# Antibody Fv variants against integration host factor subunit alpha

The target was integration host factor subunit alpha from *Marinomonas* sp.

Target sequence: MGSLTKADLAENLVDSIGLSKKDAKDLVEGFFDVVRSSLIERQQVKLSGFGNFEVREKSQRPGRNPKTGEEIPITARTVVTFRPGQKLKSKVEDYMQE

Starting Fv, with heavy (H:) and light (L:) chains each numbered sequentially: VH: QVQLQESGPGLVKPSETLSLTCTVSGFSVKFNLLHWVRQAPGKGLEWLGVIIGGVITHYNTPFTSRLTISVDTSKNQFSLKLSSVTAADTAVYYCARQRDQGLDHWGQGTLVTVSS VL: EIVLTQSPDFQSVTPKEKVTITCRASQSVGNKLHWYQQKPDQSPKLLIKHASQLESGIPSRFSGSGSGTDFTLTINSLEAEDAATYYCQQSFLGVTTFGQGTKLEIK

This is the structural model for those sequences.
């Protein structure tokens, strides 16, 4: 089963509302560009009825090389997470029950 | 014919909210990338923010706590609200449309003066 | 934060001469740089997008070049109507920044 891509989203806009291919591409890319920029600025992205994107900072912590037993710290890093909203979770669950 | 036209009060008191509307024709506010840009008298252009697809916004960093951009699809309009204004917010305010990453159509601009 | 610095701030020029305006970005913007003309008491007008693509209806005496951090707007044979302020603008990752502007006057 294939996956949904940004190109597929643009094609859906062309087909469903009649945007030109170029305009549909600009709209889809612009949307995701803004999501990226917001997260780079450490801003939460809240999409009502869908979910939230968050930036989380993970601090340095102890770790160990599983092969040698040598102590190697796990370095600090930045993680982006998506938390689905309750409406989205409910709709996904309810679809299978009908 | 693509057109954008700003409207709203030309005078706003300090500490109040500046509220402007851009009425557009020839395209839909809900399927486009739409910007607000301002220009203080004798100064350069300053980007305020964008609304994309009528739903997602991104604001220039100094304005994130004071600025709201929104749409009214039934009137084919989008709006700017800037709270807690000071004299530094006196400017000509433009709305503009993005195509192919350029701002290809602009309103004619509206001067807003912030004064007691 | 990407800062665009234009040079010069002001230039007094003679008709028929070649005029060059530069825009330098504080970090790479690829080809996401665009040029605008603004005459007194008028809205900005898009001239060039993607560094070098001339917008429809703009005279061919205008051209643009560059990529990454260094960009140039050229007016090959200046006409009196070209007296205006010129701005560069970047659109990298959906964030918009304008240069401070370059004012051209006719001698």
């Amino acid at each position: 089963m294939g996956s949904l891509t940004k190109a597929d989203l643009a094609e859906n806009l062309v087909d469903s509302i009649g945007l030109s291919k170029k305009d549909a591409k600009d709209l889809v890319e612009g949307f995701f560009d803004v999501v990226r920029s917001s997260l780079i600025e450490r801003q939460q992205v809240k999409l009502s009825g869908f979910g939230n994107f968050e930036v989380r900072e993970k601090s340095q912590r102890p770790g160990r090389n599983p092969k040698t037993g040598e102590e190697i710290p796990i370095t600090a890093r930045t993680v982006v997470t998506f938390r689905p909203g309750q409406k989205l979770k409910s709709k996904v669950e309810d679809y299978m029950q009908e | 014919q693509v057109q954008l036209q700003e409207s709203g009060p030309g005078l706003v008191k300090p500490s109040e909210t500046l509220s402007l509307t851009c009425t557009v024709s020839g395209f839909s506010v809900k399927f486009n990338l739409l910007h607000w840009v301002r220009q203080a008298p004798g100064k350069g252009l300053e980007w305020l923010g964008v609304i994309i697809g009528g739903v997602i916004t991104h604001y220039n960093t100094p304005f994130t706590s004071r600025l709201t951009i929104s749409v009214d699809t039934s009137k084919n309009q989008f709006s700017l609200k800037l709270s807690s204004v000071t004299a530094a917010d006196t400017a000509v305010y433009y709305c503009a449309r993005q195509r192919d990453q350029g701002l290809d159509h602009w309103g004619q601009g509206t001067l807003v003066t912030v004064s007691s | 934060e990407i800062v665009l610095t234009q040079s010069p701030d002001f230039q007094s020029v003679t008709p028929k001469e070649k005029v060059t305006i530069t825009c330098r970005a504080s970090q790479s913007v690829g080809n996401k740089l665009h040029w605008y003309q603004q005459k007194p008491d008028q809205s900005p007008k898009l001239l060039i997008k993607h560094a070098s693509q001339l917008e429809s209806g703009i005279p061919s005496r205008f051209s643009g070049s560059g990529s990454g951090t260094d960009f140039t707007l050229t007016i090959n044979s200046l006409e009196a109507e070209d007296a205006a302020t010129y701005y560069c603008q970047q659109s990298f990752l959906g964030v918009t920044t304008f240069g401070q502007g370059t004012k051209l006057e006719i001698k």

All structures and changes in binding described here were predicted computationally, and none was measured.

## Variant 1

The first variant combined H:Ile52→Leu, L:Gly94→Ala and L:Val95→His. In CDR-H2, H:Ile52 lay against target Gly30, Phe31 and Val34, while in CDR-L3, L:Gly94 and L:Val95 only grazed target Asp33 and Ser37, respectively.

The result was a large predicted gain, and this variant became the incumbent, the design on which further mutations were made. H:Leu52 rested on target Leu27 and Phe31. L:Ala94 met target Val34 and formed a backbone hydrogen bond to Ser37, and L:His95 hydrogen-bonded to target Glu41. A better hydrophobic fit and new polar anchors probably both helped, although this variant alone could not separate them.

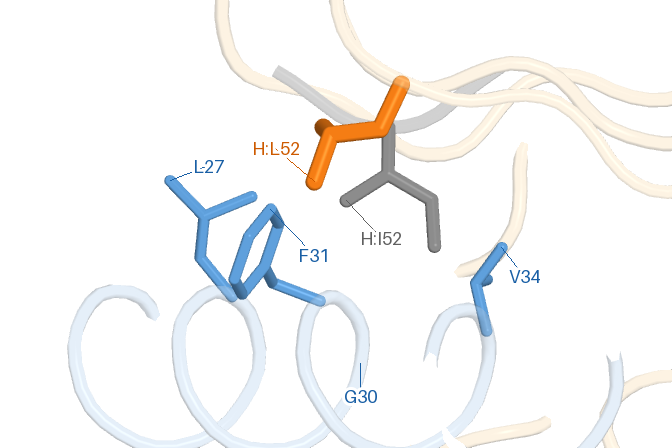
H:Ile52→Leu beside target Leu27, Gly30, Phe31 and Val34, with the old side chain gray, the new one orange and target residues blue. Dashes in these pictures mark polar contacts in a single prediction; a bond that most other predictions lack is treated as absent in the text.

## Variant 2

H:His58→Ala and L:Ala94→Gly trimmed two side chains. The CDR-H2 histidine had hydrogen-bonded to target Ser38, Glu41 and Gln43, and the alanine had engaged target Val34 and Ser37.

Predicted affinity was essentially unchanged, and the incumbent stayed. Both smaller residues kept only marginal contact, but H:Val50 now reached target Val34, and H:Ile56 reached target Val45 and Leu47. This added hydrophobic contact may have offset the lost hydrogen bonds.

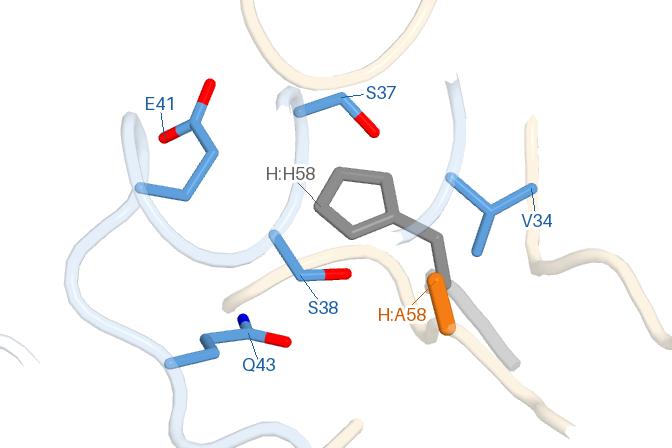
H:His58→Ala with target Val34, Ser37, Ser38, Glu41 and Gln43.

## Variant 3

H:Gln101→Lys altered a CDR-H3 residue that had only brushed target Asp26 and Asp33.

The mutation was computed to be favorable and was carried forward. The lysine formed a salt bridge with target Asp33, suggesting that a long, positively charged side chain made better use of this acidic stretch of helix than a neutral amide had.

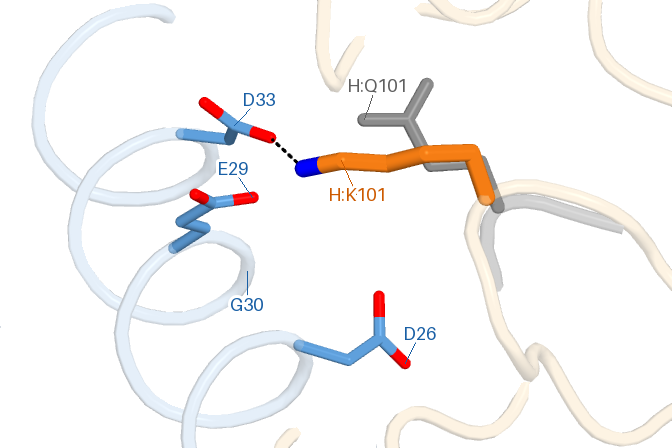
H:Gln101→Lys with target Asp26, Glu29, Gly30 and Asp33.

## Variant 4

H:Ile56→Val was paired with L:Phe92→Asn. The CDR-H2 isoleucine had sat against target Phe31 and Val34, whereas the CDR-L3 phenylalanine had no lasting contact with the target.

A slight predicted gain made this the new incumbent. H:Val56 kept the same hydrophobic partners with a smaller side chain, and L:Asn92 likewise found no stable partner. The contacts did not explain the gain or assign it to either mutation.

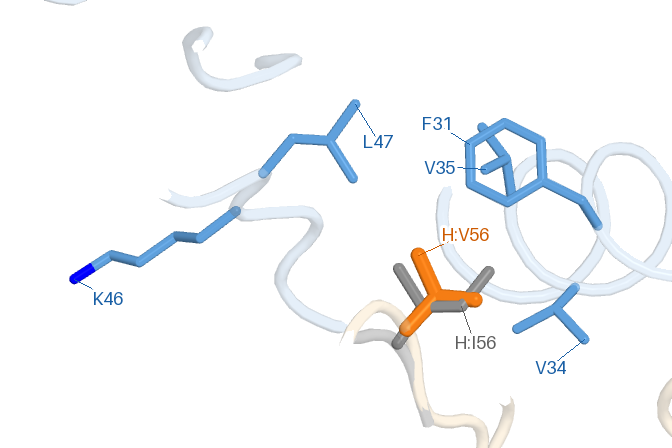
H:Ile56→Val with target Phe31, Val34, Val35, Lys46 and Leu47.

## Variant 5

In CDR-H3, H:Arg99→Lys exchanged one basic residue for another where the arginine had formed a salt bridge with target Asp23.

The variant ranked about level with the incumbent and was not retained. The lysine only skimmed target Asp23 and Asp26. A positive charge near these carboxylates may have been enough, even without a well-defined bridge.

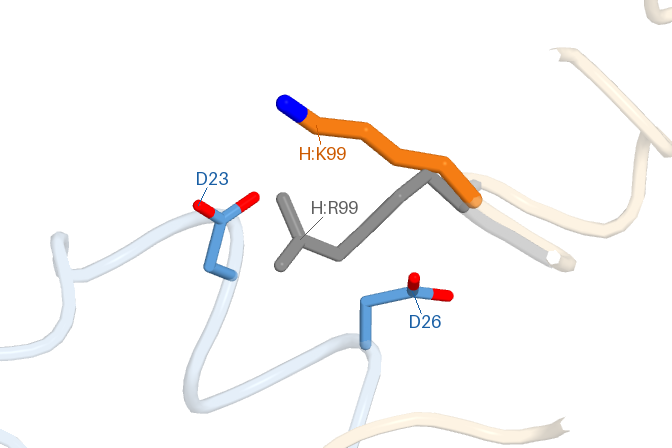
H:Arg99→Lys with target Asp23 and Asp26.

## Variant 6

H:Leu33→Asn, H:His58→Thr and H:Tyr59→Phe came together. The CDR-H1 leucine had covered target Gly30, the histidine had hydrogen-bonded to target Ser38, Glu41 and Gln43, and the tyrosine had made a backbone hydrogen bond to that same glutamine.

The predicted loss was large, and the incumbent stood. The antibody could no longer be placed reliably on the target, so no new contacts could be read. Since position H:58 had tolerated alanine, the polar replacement of H:Leu33 was a plausible cause, though not an isolated one.

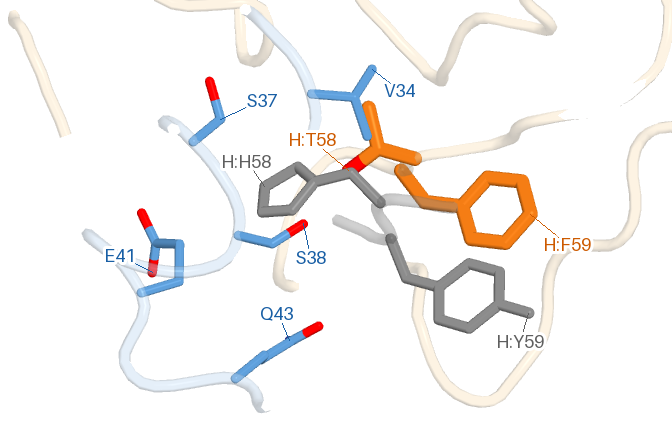
H:His58→Thr and H:Tyr59→Phe with target Val34, Ser37, Ser38, Glu41 and Gln43.

## Variant 7

H:Val56→Leu enlarged a residue lying on target Phe31 and Val34, while H:Arg99→Asn replaced the salt-bridge partner of target Asp23.

The pair was expected to reduce affinity sharply and was discarded. H:Leu56 extended its contacts to target Val35 and Leu47, but H:Asn99 scarcely reached target Asp23 and Asp26. The wider hydrophobic contact apparently did not compensate for the missing charge.

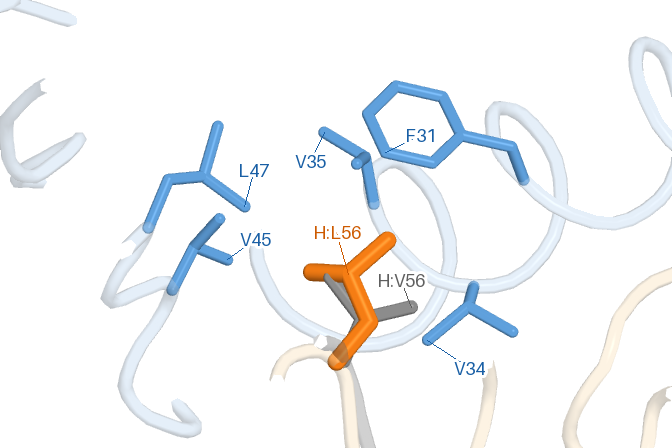
H:Val56→Leu with target Phe31, Val34, Val35, Val45 and Leu47.

## Variant 8

H:Arg99→Asn was next made alone, again replacing the arginine paired with target Asp23.

It ranked worse than the incumbent and was dropped. The salt bridge disappeared, as did the backbone hydrogen bond from neighboring H:Asp100 to target Asp26. Given the tolerance of lysine, positive charge seemed to be what mattered at H:99. The larger loss in variant 7 suggested that H:Leu56 had carried a further cost there despite its extra contacts.

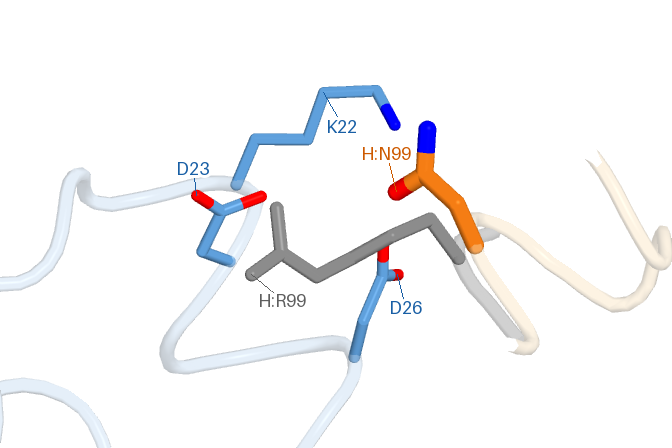
H:Arg99→Asn with target Lys22, Asp23 and Asp26.

## Variant 9

This variant joined H:Thr57→Leu to H:Lys101→His. The CDR-H2 threonine had made a backbone hydrogen bond to target Ser38, and the lysine had bridged to target Asp33.

The combination was computed to be strongly unfavorable and was set aside. No dependable binding mode emerged. Histidine is shorter than lysine and mostly uncharged at neutral pH, so it probably could not sustain the bridge, but the leucine may also have contributed.

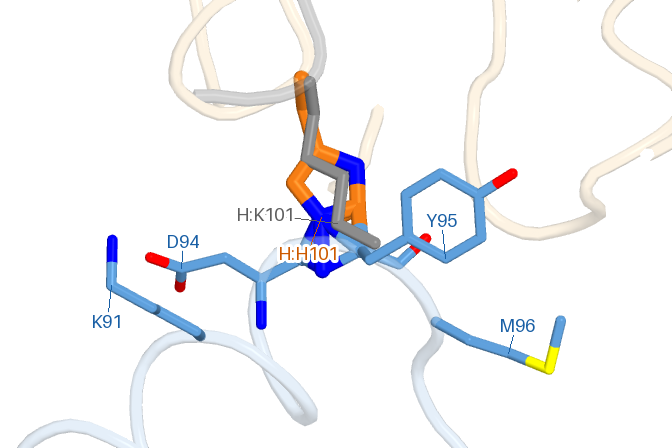
H:Lys101→His, with the old binder overlaid on the new pose, near target Lys91, Asp94, Tyr95 and Met96.

## Variant 10

The mutations were H:Thr57→Ser, H:His58→Leu and L:Ser52→Thr. The threonine had bonded through its backbone to target Ser38, and the histidine had contacted target Ser37, Ser38, Glu41 and Gln43. The CDR-L2 serine had no consistent partner.

There was no appreciable predicted change, so the incumbent remained. H:Ser57 preserved the backbone bond, and L:Thr52 stayed unengaged. H:Leu58 lay against target Ser37, Ser38 and Gln43 without hydrogen bonds, again suggesting that the histidine's polar network was replaceable.

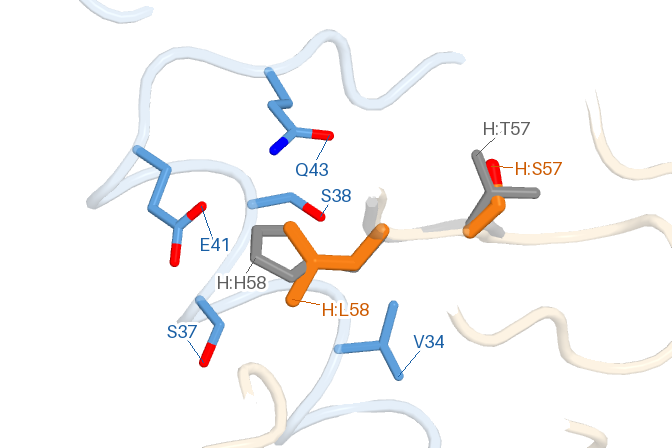
H:His58→Leu and H:Thr57→Ser with target Val34, Ser37, Ser38, Glu41 and Gln43.

## Variant 11

H:Asn32→Met changed a CDR-H1 residue in only glancing contact with target Leu27.

A predicted loss followed, and the asparagine was kept. The methionine merely approached target Asp23, while H:Phe31 gained contact with target Leu27 and H:Asp100 with target Lys22. These shifts did not account for the loss; the small polar residue may have supported the loop's shape.

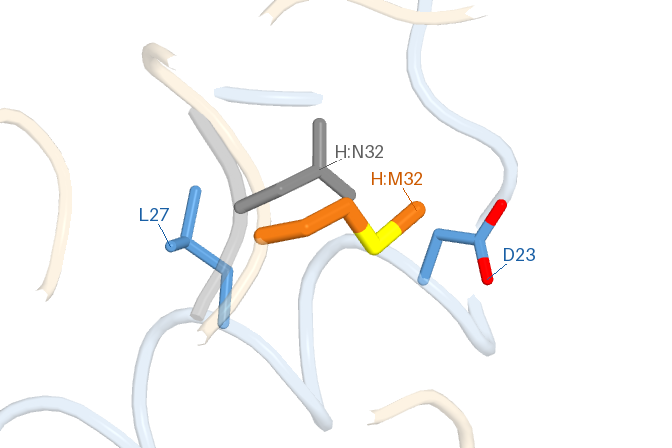
H:Asn32→Met with target Asp23 and Leu27.

## Variant 12

H:Thr57→Asn and H:His58→Met were combined with H:Asp100→Glu. The first two positions had engaged target Ser38, with the histidine also reaching Ser37, Glu41 and Gln43. The CDR-H3 aspartate had made a backbone hydrogen bond to target Asp26, close to that residue's own negative charge.

The set was computed to be roughly neutral and was not adopted. H:Glu100 kept the backbone bond and formed a salt bridge with target Lys22. However, positions H:57 to H:59 lost their hydrogen bonds and H:Arg99 lost its bridge, so gains and losses may have cancelled.

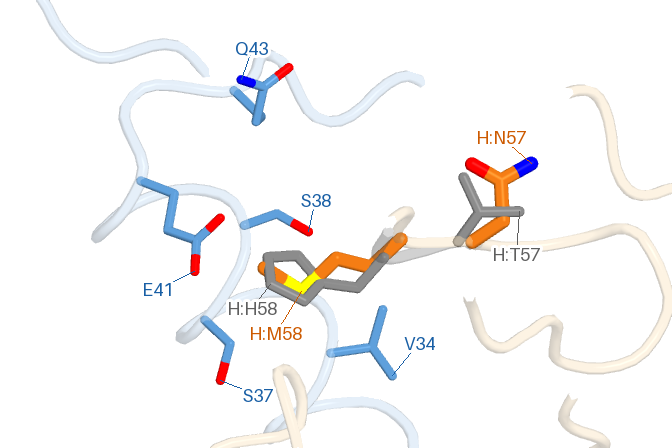
H:His58→Met and H:Thr57→Asn with target Val34, Ser37, Ser38, Glu41 and Gln43.

## Variant 13

H:Leu33→Thr accompanied H:His58→Met. The leucine had rested on target Gly30, and the histidine on target Ser37, Ser38, Glu41 and Gln43.

This variant ranked far worse, leaving the incumbent in place. H:Thr33 only grazed target Leu27, H:Met58 retained just target Ser37, and the flanking backbone hydrogen bonds vanished. Methionine had been tolerated in variant 12, which pointed toward H:33, as in variant 6. Glycine leaves a shallow hollow on a helix, and leucine probably filled it better than a shorter polar residue could.

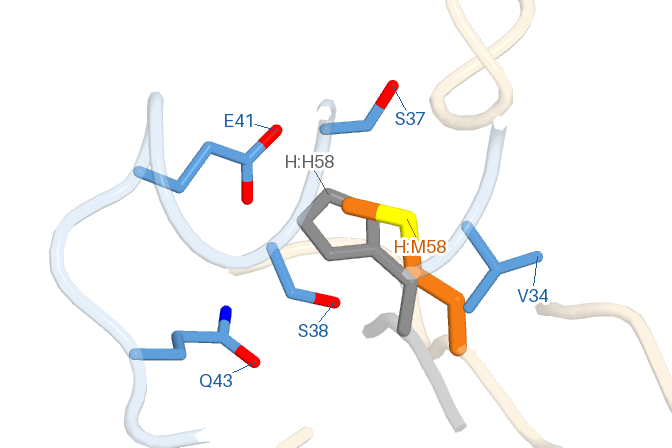
H:His58→Met with target Val34, Ser37, Ser38, Glu41 and Gln43.

## Variant 14

H:Gly54→Lys, H:Lys101→Arg and L:His95→Pro were introduced together. The CDR-H2 glycine had no persistent target contact, the lysine had paired with target Asp33, and the histidine had hydrogen-bonded to target Glu41.

Affinity was expected to fall steeply, and none of the mutations was kept. The modelled complex was too uncertain to interpret. Proline cannot donate the histidine's hydrogen bond, and either adding proline or removing glycine could have distorted a loop.

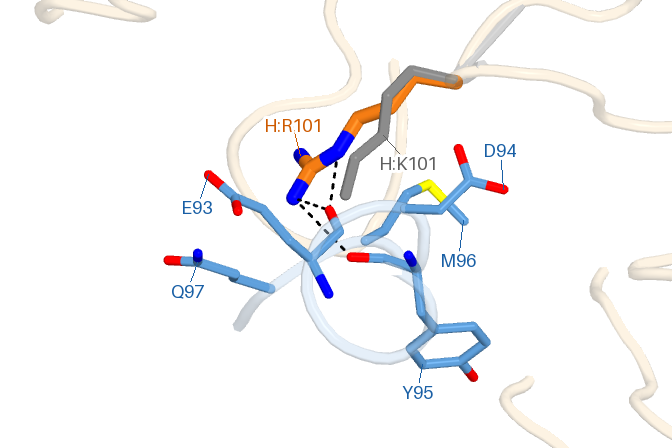
H:Lys101→Arg, with the old binder overlaid on the new pose, near target Glu93, Asp94, Tyr95, Met96 and Gln97.

## Variant 15

L:His95→Arg alone replaced the ring that had lain against target Glu41 and hydrogen-bonded to it.

The mutation was computed to be unfavorable and was not carried forward. Although the arginine formed a salt bridge with target Glu41, H:His58 lost its hydrogen bond to the backbone of target Ser38. The compact histidine may have fitted this shared site better, since complementary charge alone was not sufficient.

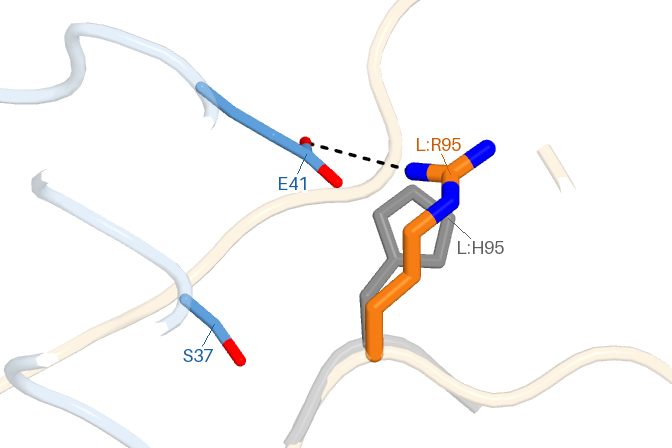
L:His95→Arg with target Ser37 and Glu41.

## Variant 16

L:His95→Arg recurred alongside H:Phe31→Thr and H:Lys101→Arg. The histidine had bonded to target Glu41, the CDR-H1 phenylalanine had leaned on target Ile17, and the lysine had bridged to target Asp33.

The outcome was a predicted loss, and the incumbent held. Both arginines formed salt bridges with the existing partners, while H:Thr31 made only faint contact with target Ile17 and Leu27. Because L:Arg95 had ranked worse by itself, neither heavy-chain mutation could be shown to carry a cost.

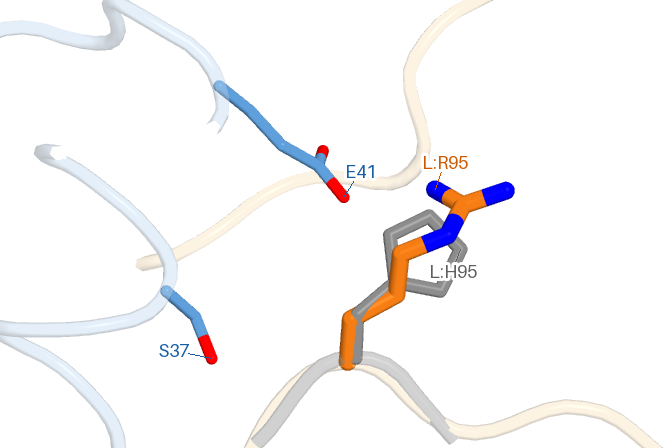
L:His95→Arg in this variant, with target Ser37 and Glu41.

## Variant 17

H:Leu52→Ile restored the starting residue at a position in contact with target Leu27 and Phe31.

The reversion was expected to reduce affinity, so leucine stayed. Isoleucine touched a broader patch, adding target Gly30 and Val34, but H:His58 lost its hydrogen bond to target Gln43. Branching close to the backbone may have seated CDR-H2 less well. This comparison supported a contribution from H:Leu52 to the predicted gain in variant 1.

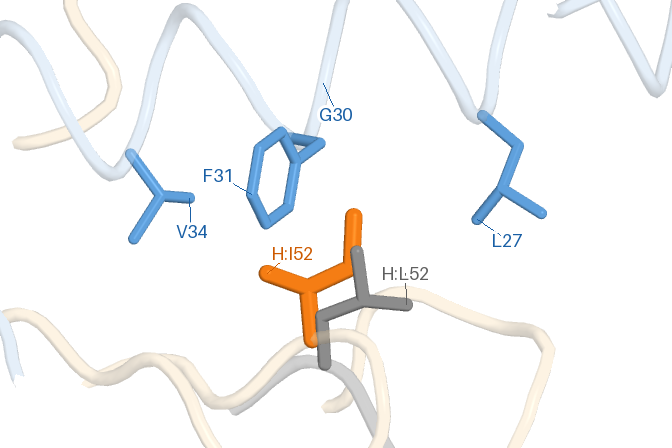
H:Leu52→Ile with target Leu27, Gly30, Phe31 and Val34.

## Variant 18

L:Ala94→Leu enlarged a residue that had sat against target Asp33 and Val34, with a backbone hydrogen bond to Ser37.

The variant showed a large predicted loss and was rejected. The antibody had no well-defined position on the target. With the loop backbone so near the helix, there was probably room for a methyl group or less, consistent with the tolerance of glycine in variant 2.

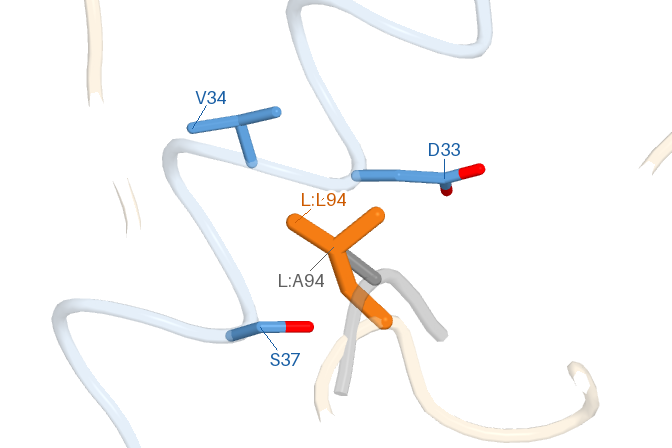
L:Ala94→Leu with target Asp33, Val34 and Ser37.

## The final design and the target's preferences

The best design overall was variant 4, which carried H:Ile52→Leu, H:Ile56→Val, H:Gln101→Lys, L:Phe92→Asn, L:Gly94→Ala and L:Val95→His. It ranked far better than the start, and its interface was predicted with moderate confidence.

Final sequence: VH: QVQLQESGPGLVKPSETLSLTCTVSGFSVKFNLLHWVRQAPGKGLEWLGVILGGVVTHYNTPFTSRLTISVDTSKNQFSLKLSSVTAADTAVYYCARQRDKGLDHWGQGTLVTVSS VL: EIVLTQSPDFQSVTPKEKVTITCRASQSVGNKLHWYQQKPDQSPKLLIKHASQLESGIPSRFSGSGSGTDFTLTINSLEAEDAATYYCQQSNLAHTTFGQGTKLEIK

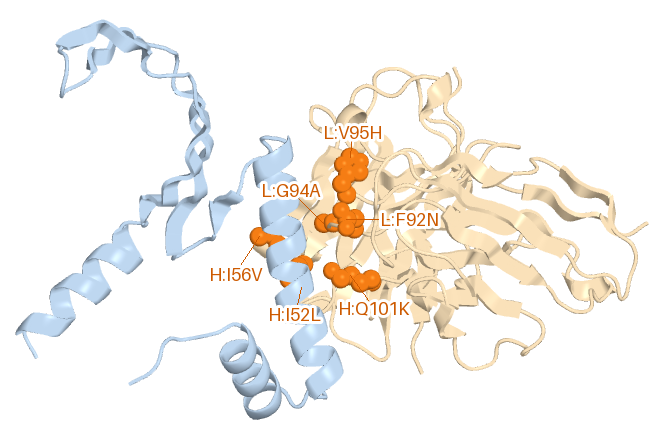
The final complex, with the target pale blue, the binder pale orange and side chains that differ from the start as orange spheres.

The predictions favored closely fitted aliphatic side chains along the target's hydrophobic helical face: leucine at H:52 against target Leu27 and Phe31, valine or isoleucine at H:56 against target Phe31 and Val34, and probably leucine at H:33 over target Gly30. They also favored positive charges in CDR-H3, with arginine or lysine at H:99 near target Asp23 and lysine at H:101 opposite target Asp33. In CDR-L3, they preferred a small residue at L:94 and histidine at L:95 facing target Glu41. Position H:58, despite its many contacts, accepted alanine, leucine or methionine in some combinations.

The predictions argued against bulk at L:94, loss of charge at H:99, isoleucine at H:52, methionine at H:32 and arginine at L:95. Less directly, they disfavored short polar residues at H:33, leucine at H:56 and histidine at H:101. Extra contacts or a new salt bridge did not by themselves raise predicted affinity, which appeared to depend as much on side-chain size and shape.